# An antibody Fv against the RNA-binding protein YhbY

The starting design is an antibody Fv that sits across a helix and neighboring loops of YhbY, a ribosome assembly RNA-binding protein from a Pseudomonadota bacterium. All structures and binding outcomes here are computed predictions, not measurements.

Target sequence: MAKKLKLSSKDKAYLKGLGHHIKAFLQIGKDGISEAFINNLEAELEHHELIKIKILDNAPGDKKSFSTPIEKAVNCSVVGLIGKTLLLYKPFKEEPQIKLPRSASGAKKIRQTQ

Starting design: VH: QVQLKQSDAELVKPGASVKISCKASGYDFTYRVMHWVKQKPEQGLDWIGYINPKTGRSKYNEKFKDKVTLTADKSSSTASMHLNSLTSEDSAVYFCKRQGVTRYYWGQGTTLTVSS VL: DILMTQSHKFMSTSVGDRVSITCKASQDIGNYLAWYQQKPGRSPKVLIYSASNRATGVPDRFTGSGSGTDFTLTISNVQSEDLTDYFCQQDLEVLLTFGVGTKLELK

Predicted starting complex, target first:
């Protein structure tokens, strides 16, 4: 069964550092979080563990309203909203590329944090 | 070890339909989307589309949307591509390719020959 | 769609030479580019991922460089087995696009 990932403040800072120069792949435009957008996002997260989404000026609603629906739809973690850009993280089940900071040596563990 | 084993070469007549299969092993079949790619001699590679084996949802290159139907069978870990109304333009090698980042998994290819 | 352009369909070289194969993207793709080698009748083999990282087992005479829109695969000390087809693939979007390829020939 898939585990829900929670990120600590330290994890988010690390991921933001990695994501500083990542180019946004997808955009939220006038149609908002459509089924087509979610399908594309899911496929892109199978390709990249860390991605950016640009919120266009014509997107419906407040820019802060997109994080929770996205997290629920694709089971990812929103690391942050920087300007109009969301940074998303979903670790691969096999061959993980990104190693999060940890307090325990050697183990690949996903920890739930407040 | 991840493997993608494709069905054997096909020789078919114009107007017929054909099904090319891609059996996955060595990983959870529902983990990644499966791409299909067409290669004609000296014309490079054309992306056909992908299927998500978990949901059964597909996305097609507009060029192929009326020619191709993609399916996936979880119980046999097999992705399939159905091509209809075959013409000589459909003669090519067809590859399945699993979505990946640092490891790129391709089937061995299936040669389709449509003889007129 | 992201169009990938390889300006030379054919390039001639000699064993021992250095050759550079180019690939241009129609938009900025960062470092999200892969290079493949393909021998006749075989499936593509990845040489380079993320623009500059050699895949496991690929000799160090293969070097990838570039970012943004302009990318180069350099083969130093060309070997006879290197005289085959090379193409690029953008790795940014799941909607895959490929260069048409460059065939490296003996001259």
């Amino acid at each position: 069964m898939a585990k829900k990932l929670k990120l600590s403040s330290k994890d988010k800072a690390y991921l933001k550092g990695l994501g500083h120069h990542i180019k946004a792949f997808l955009q939220i435009g006038k149609d908002g979080i459509s089924e087509a957008f979610i399908n594309n996002l899911e496929a892109e997260l199978e390709h990249h563990e860390l991605i950016k989404i640009k919120i266009l000026d014509n997107a419906p609603g407040d820019k802060k309203s997109f994080s929770t629906p996205i997290e629920k739809a694709v089971n990812c973690s929103v690391v942050g909203l920087i300007g109009k850009t969301l940074l998303l993280y979903k670790p691969f089940k096999e061959e993980p590329q990104i190693k999060l900071p940890r307090s325990a040596s050697g183990a690949k563990k996903i920890r739930q944090t407040q | 070890q991840v493997q993608l084993k494709q069905s054997d070469a096909e020789l078919v007549k114009p107007g017929a339909s054909v099904k090319i299969s891609c059996k996955a092993s060595g990983y959870d079949f529902t983990y990644r989307v499966m791409h299909w790619v067409k290669q004609k001699p000296e014309q490079g590679l054309d992306w056909i589309g992908y299927i998500n084996p978990k949901t059964g949802r597909s996305k097609y290159n507009e060029k192929f949307k009326d020619k191709v139907t993609l399916t996936a069978d979880k119980s046999s870990s097999t992705a399939s591509m159905h091509l209809n109304s075959l013409t000589s333009e459909d003669s090519a090698v067809y590859f399945c390719k699993r979505q990946g980042v640092t490891r790129y998994y391709w089937g061995q290819g299936t040669t389709l020959t449509v003889s007129s | 769609d992201i169009l990938m352009t390889q300006s030379h369909k054919f390039m001639s070289t000699s064993v021992g030479d250095r050759v550079s194969i180019t690939c241009k993207a129609s938009q900025d793709i960062g470092n999200y580019l892969a290079w493949y080698q393909q021998k006749p009748g075989r499936s593509p083999k990845v040489l380079i991922y993320s623009a500059s990282n050699r895949a496991t087992g690929v000799p160090d005479r293969f070097t990838g460089s570039g970012s943004g829109t302009d990318f180069t695969l350099t083969i130093s000390n060309v070997q006879s087995e290197d005289l085959t087809d090379y193409f690029c693939q953008q790795d940014l979007e799941v909607l895959l696009t490929f260069g048409v390829g460059t065939k490296l020939e003996l001259k």

Numbering is sequential along each chain. The heavy chain forms salt bridges with target Glu42, Glu94 and Glu95 and rests against Glu46 and Phe92. The light chain covers target Lys23, Phe25 and His48, and both chains reach target His47.

## Round 1: Light-chain Asp28

Light-chain Asp28, which lies against target Lys23 and hydrogen-bonds to it through its own backbone, changes to Tyr. The variant comes out behind in the prediction, so the start remains the working design. No reliable pose emerges to explain the loss.

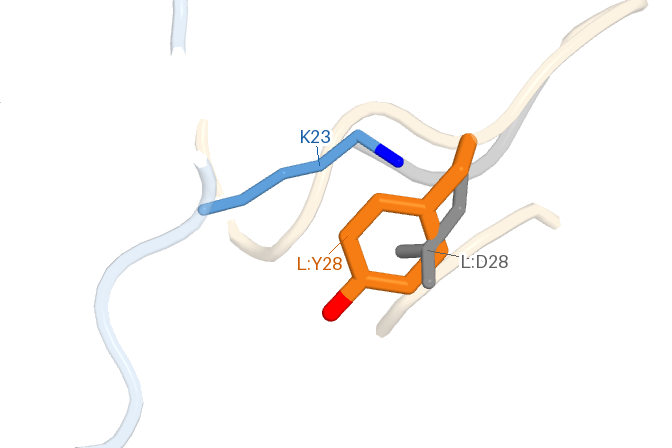
Light-chain Asp28 to Tyr is laid onto the earlier pose near target Lys23, with the old side chain gray, the new orange and target residues blue. The close-ups each come from a single predicted structure, whose polar contacts are dashed; the discussion ignores those that don't recur across predictions.

## Round 2: Heavy-chain Arg98

Heavy-chain Arg98, the salt-bridge partner of target Glu94, changes to Tyr. The prediction puts this variant far behind, and it is dropped. Its placement is uncertain, but a neutral ring probably cannot replace arginine's long reach and charged, hydrogen-bonding tip.

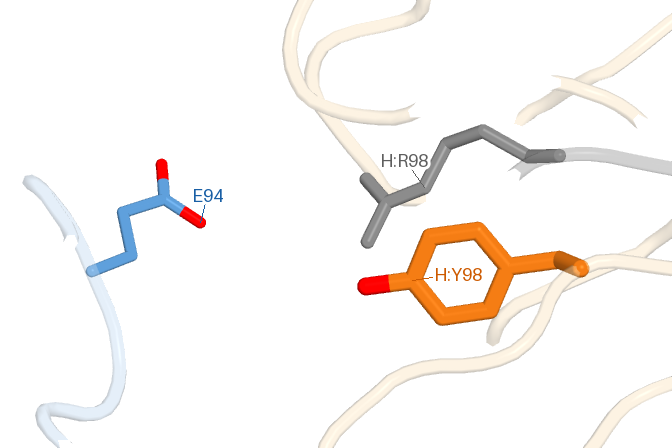
Heavy-chain Arg98 to Tyr is shown with target Glu94.

## Round 3: Around target Glu46, His47 and Glu95

Heavy-chain Arg32 changes to His, Val33 to Asn and Arg103 to Glu, with light-chain Asp91 to Asn. The first two hydrogen-bond to target Glu46, the third pairs with target Glu95, and the fourth bonds to target His47 and His48.

The set comes out far behind in the prediction and is discarded. No dependable pose results. Repulsion between the new glutamate and target Glu95 is one possible contributor.

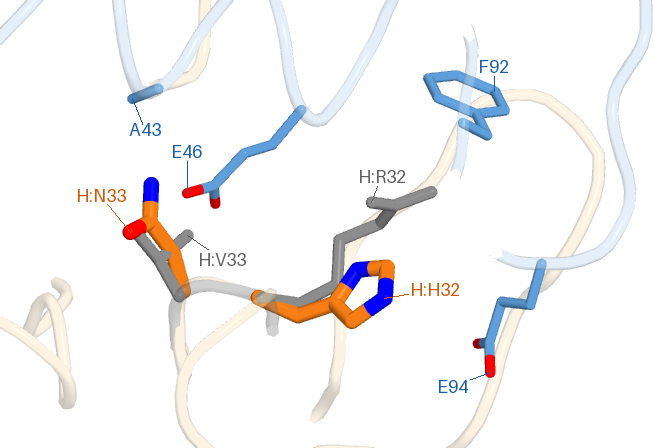
Heavy-chain Arg32 to His and Val33 to Asn are laid onto the earlier pose beside target Ala43, Glu46, Phe92 and Glu94.

## Round 4: Heavy-chain positions 31–33 and 98

Heavy-chain Tyr31 changes to Val, Arg32 to Gly, Val33 to Leu and Arg98 to Asn. The tyrosine holds the backbone of target Lys93 and Glu94, the next two engage target Glu46, and the last pairs with target Glu94.

In the prediction, the variant falls behind and is not kept. Its pose is unresolved, though the shorter side chains may fail to reach the target's loop.

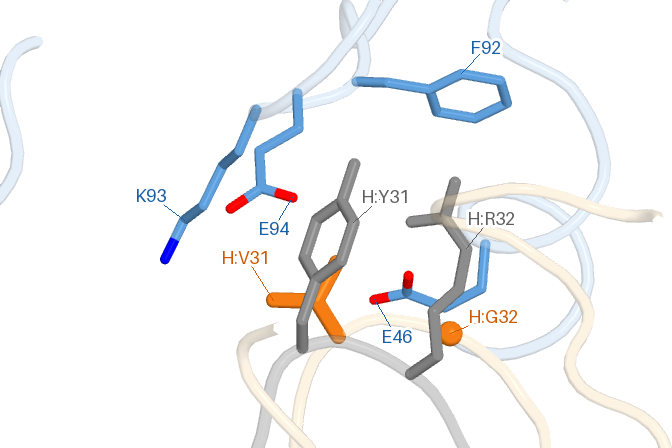
Heavy-chain Tyr31 to Val and Arg32 to Gly appear with target Glu46, Phe92, Lys93 and Glu94.

## Round 5: Light-chain Asp91

Light-chain Asp91, hydrogen-bonded to target His47 and His48, changes to Tyr. This lands far behind in the prediction, leaving the working design unchanged. The complex cannot be modelled with confidence, but the ring may be too bulky beside the histidines.

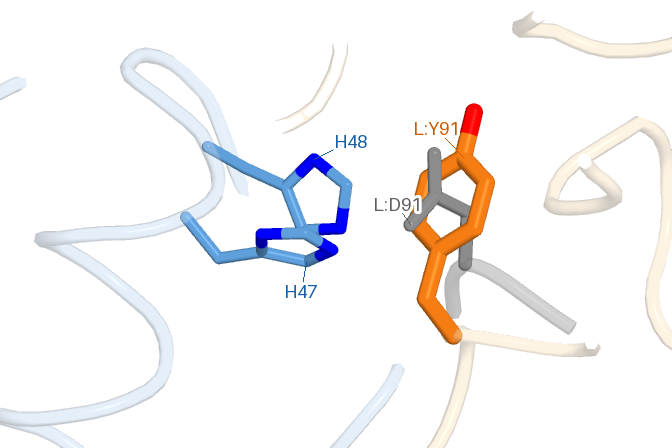
Light-chain Asp91 to Tyr is overlaid on the earlier pose with target His47 and His48.

## Round 6: Interface tyrosines

Heavy-chain Tyr50 changes to Lys and Tyr105 to Asp, with light-chain Tyr32 to Phe. These tyrosines contact target Ala43, Glu95 and His48, respectively. Together the changes come out far behind in the prediction and are dropped. With no clear pose the cause stays open, although an aspartate near target Glu95 could be repelled.

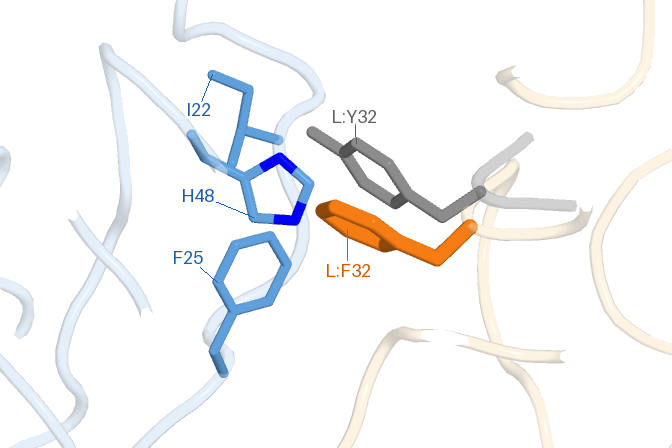
Light-chain Tyr32 to Phe is laid onto the earlier pose beside target Ile22, Phe25 and His48.

## Round 7: Heavy-chain positions 57, 102 and 103

Heavy-chain Arg57 changes to Pro, Thr102 to Val and Arg103 to Lys. The first bonds to target Asn39 and Glu42, the second grazes target Glu95 and Gln97, and the third pairs with that Glu95.

The prediction leaves this variant far behind, and it is set aside. It has no trustworthy pose. Proline cannot keep the salt bridge to target Glu42 and may distort the loop, but its effect is not isolated.

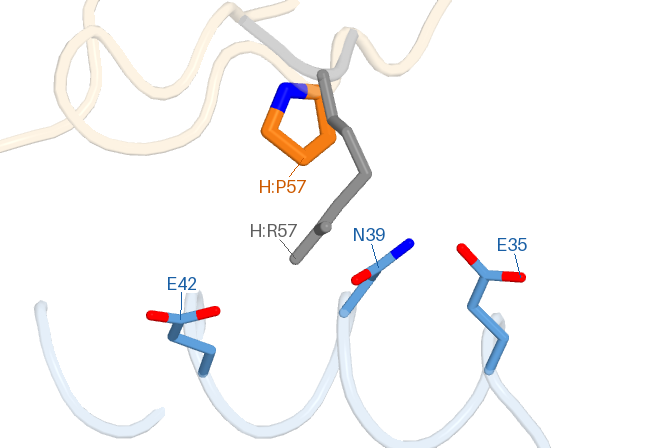
Heavy-chain Arg57 to Pro is overlaid on the earlier pose with target Glu35, Asn39 and Glu42.

## Round 8: Heavy-chain Val101 and light-chain Asp28

Heavy-chain Val101, resting on target Phe92, changes to Ala, while light-chain Asp28, against target Lys23, changes to Tyr. The pair comes out ahead in the prediction and becomes the working design.

The alanine touches target Phe92 and Gln97, while the tyrosine finds no lasting partner. Heavy-chain Lys54 gains a salt bridge to target Glu42, and some hydrogen bonds to target His47 and Glu95 disappear. Since the tyrosine alone loses in round 1, the alanine probably helps, by itself or in combination, perhaps by letting the heavy chain settle differently.

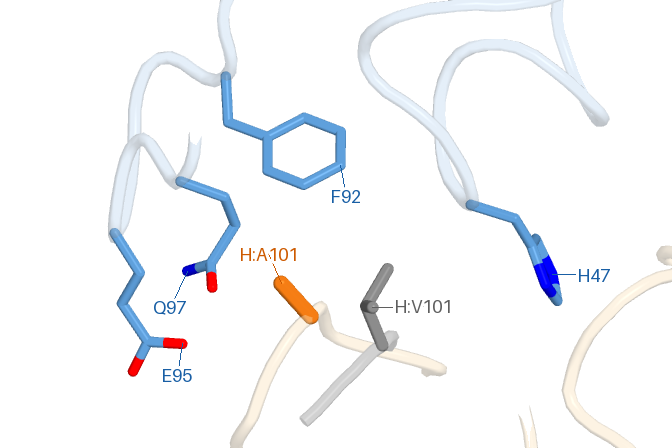
Heavy-chain Val101 to Ala is shown with target His47, Phe92, Glu95 and Gln97.

## Round 9: Heavy-chain Gln99

Heavy-chain Gln99, lying against target His47, changes to Tyr. The prediction places the variant ahead, and the change is kept. The tyrosine spans target Glu46, His47 and Phe92. This broader packing plausibly outweighs the lost hydrogen bond from light-chain Asp91 to target His47.

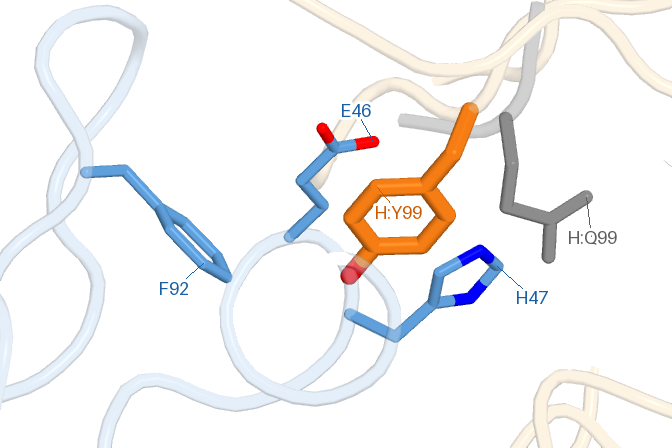
Heavy-chain Gln99 to Tyr appears beside target Glu46, His47 and Phe92.

## Round 10: Heavy-chain positions 31, 98 and 102

Heavy-chain Tyr31 changes to Asp, Arg98 to Lys and Thr102 to Gly. The tyrosine holds target Lys93 and Glu94, the arginine pairs with that Glu94, and the threonine now hydrogen-bonds to target Glu95.

This combination comes out far behind in the prediction and is discarded. Its pose is uncertain. Adding negative charge and removing hydroxyls beside an acidic loop may both hurt.

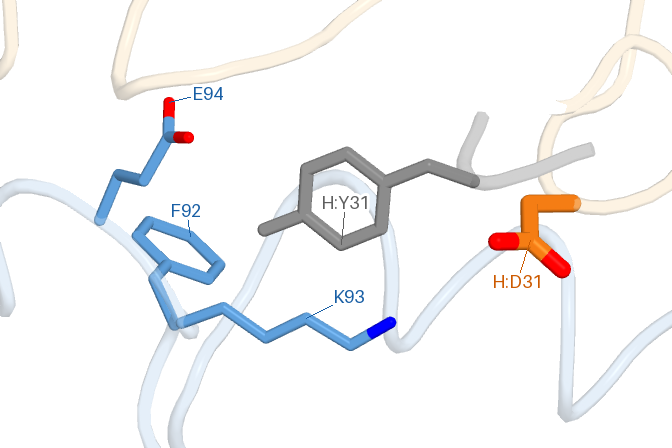
Heavy-chain Tyr31 to Asp is shown with target Phe92, Lys93 and Glu94.

## Round 11: Across both chains

Heavy-chain His35 changes to Ser, Asn52 to Lys and Thr102 to Asn, with light-chain Leu92 to Ser. The histidine brushes target His47, the asparagine and threonine bond to target Glu42 and Glu95 respectively, and the leucine contacts target Phe25 and His48.

Far behind in the prediction, the variant is not retained. No convincing pose appears, and lost hydrophobic cover on target Phe25 is only one candidate cause.

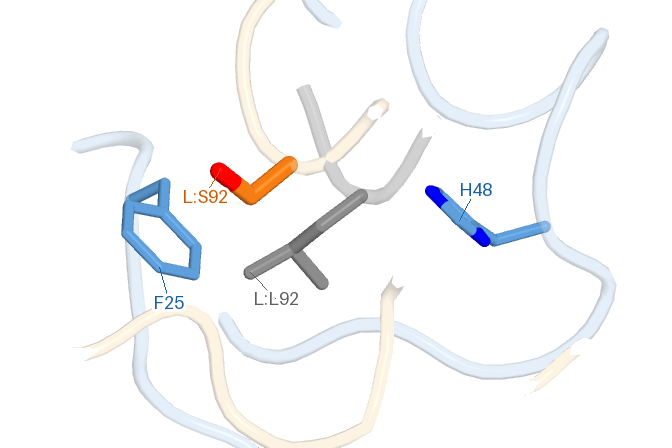
Light-chain Leu92 to Ser appears with target Phe25 and His48.

## Round 12: Heavy-chain Val33

Heavy-chain Val33, which touches target Glu46 and offers it a backbone hydrogen bond, changes to Ser. This change comes out ahead in the prediction and joins the working design. Serine keeps the backbone bond and adds one from its side chain, suggesting that a small hydroxyl suits the carboxylate better than methyl groups do.

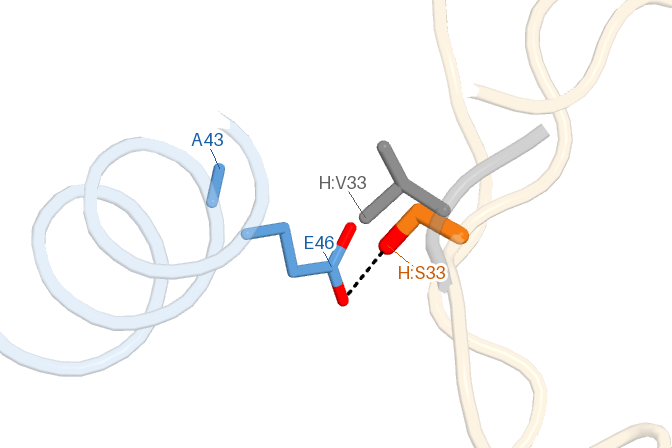
Heavy-chain Val33 to Ser is shown beside target Ala43 and Glu46.

## Round 13: Heavy-chain Tyr50 and the third light-chain loop

Heavy-chain Tyr50, which contacts target Asn39 and Ala43, changes to Ser. Light-chain Asp91 changes to Val, Glu93 to Asp and Leu96 to Tyr. Of these light-chain residues, Asp91 now only grazes target His47 and His48, Glu93 has no regular partner, and Leu96 brushes target His47.

The prediction puts the set ahead, and all its changes carry forward. The pose shifts, with the new valine and tyrosine against target His47 and no persistent contact from the serine or aspartate. Heavy-chain Lys59 gains a hold on target Asn39, while heavy-chain Tyr99 leaves target Glu46 and Phe92. Closer packing around the histidine may explain the gain, but no single change can be credited.

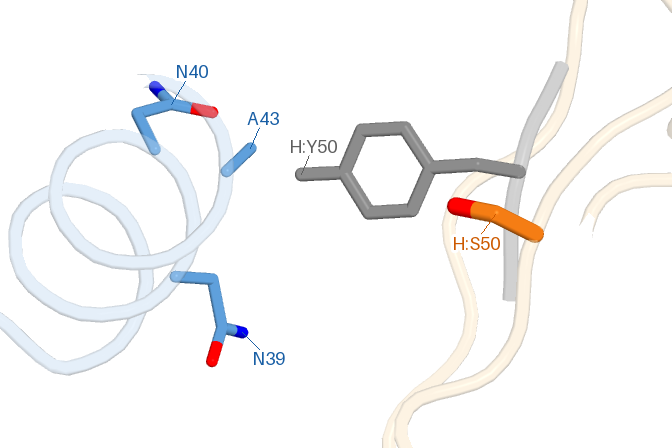
Heavy-chain Tyr50 to Ser appears with target Asn39, Asn40 and Ala43.

## Round 14: Arginine and threonine substitutions

Heavy-chain Tyr27 changes to Arg, Ser33 to Thr and Tyr99 to Arg, with light-chain Leu92 to Arg. In order, the old residues skim target Glu94, bond to target Glu46, rest on target His47 and cover target Phe25.

The variant comes out far behind in the prediction, and the working design stands. Its placement is unreliable. Charged side chains may be poor substitutes where the binder packs against target rings.

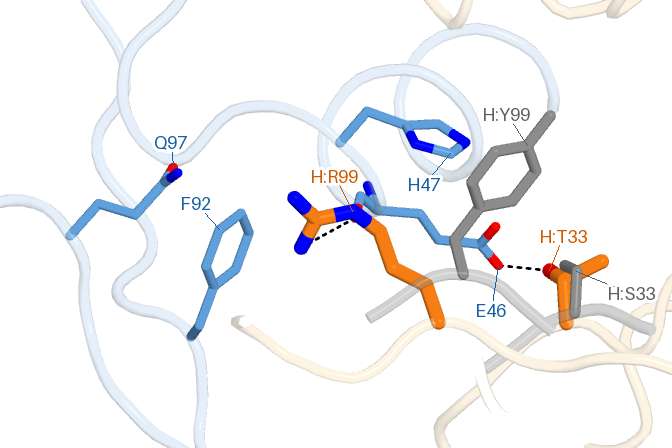
Heavy-chain Tyr99 to Arg and Ser33 to Thr are shown with target Glu46, His47, Phe92 and Gln97.

## Round 15: Heavy-chain positions 29 and 54, light-chain position 95

Heavy-chain Phe29 changes to Ile and Lys54 to Glu, with light-chain Leu95 to Arg. None of the old residues consistently touches the target in the working design. In the prediction, the set comes out ahead and is kept.

Only the glutamate finds a steady partner, forming a salt bridge with target Lys93. Heavy-chain Arg32 and His35 gain hydrogen bonds to target Glu46, while heavy-chain Tyr31 loses its bonds to the target backbone. The new charge pair is a plausible but unisolated cause.

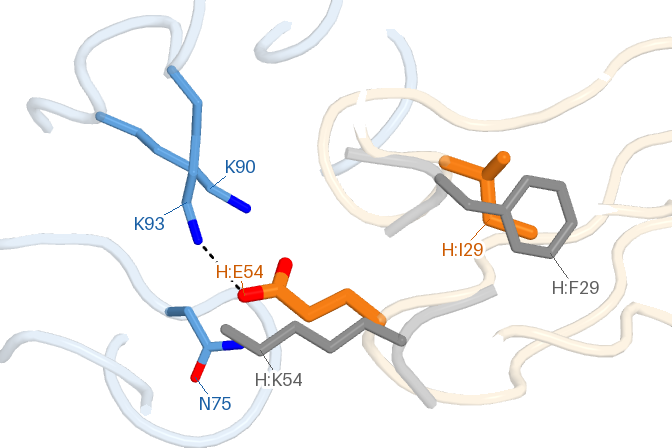
Heavy-chain Lys54 to Glu and Phe29 to Ile appear with target Asn75, Lys90 and Lys93, the old binder laid onto the new pose.

## The resulting design

The round 15 design is the overall best, far ahead of the start in the prediction and with a confidently modelled interface. It carries the changes from rounds 8, 9, 12, 13 and 15.

Final design: VH: QVQLKQSDAELVKPGASVKISCKASGYDITYRSMHWVKQKPEQGLDWIGSINPETGRSKYNEKFKDKVTLTADKSSSTASMHLNSLTSEDSAVYFCKRYGATRYYWGQGTTLTVSS VL: DILMTQSHKFMSTSVGDRVSITCKASQYIGNYLAWYQQKPGRSPKVLIYSASNRATGVPDRFTGSGSGTDFTLTISNVQSEDLTDYFCQQVLDVRYTFGVGTKLELK

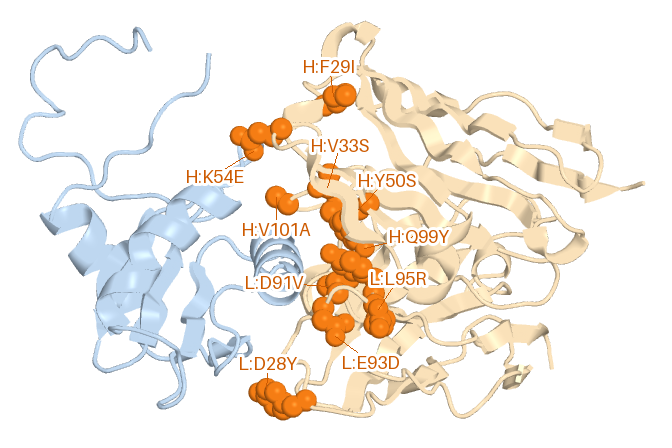
The whole final complex shows the target in pale blue, the binder in pale orange and side chains that differ from the start as orange spheres.

## What YhbY wants from a binder

The predictions favor locally matched charges: heavy-chain Arg98 at target Glu94, heavy-chain Arg57 and Lys59 at target Glu42, and heavy-chain Glu54 at target Lys93. Around target Glu46 they favor hydrogen-bond donors, ultimately heavy-chain Arg32 and His35. Heavy-chain Ser33 helps when introduced, although it is not among the main final contacts.

Uncharged packing is favored on the target's rings. Heavy-chain Tyr99 and light-chain Val91 meet target His47, light-chain Tyr32 and Leu92 cover target Phe25, and the small heavy-chain Ala101 fits against target Phe92.

The clearest changes to avoid are tyrosines at heavy-chain position 98 and light-chain position 91, each far behind in the prediction on its own. Acidic residues facing target Glu94 and Glu95, and serine or arginine at light-chain position 92, also look unfavorable, though that evidence comes only from combined changes.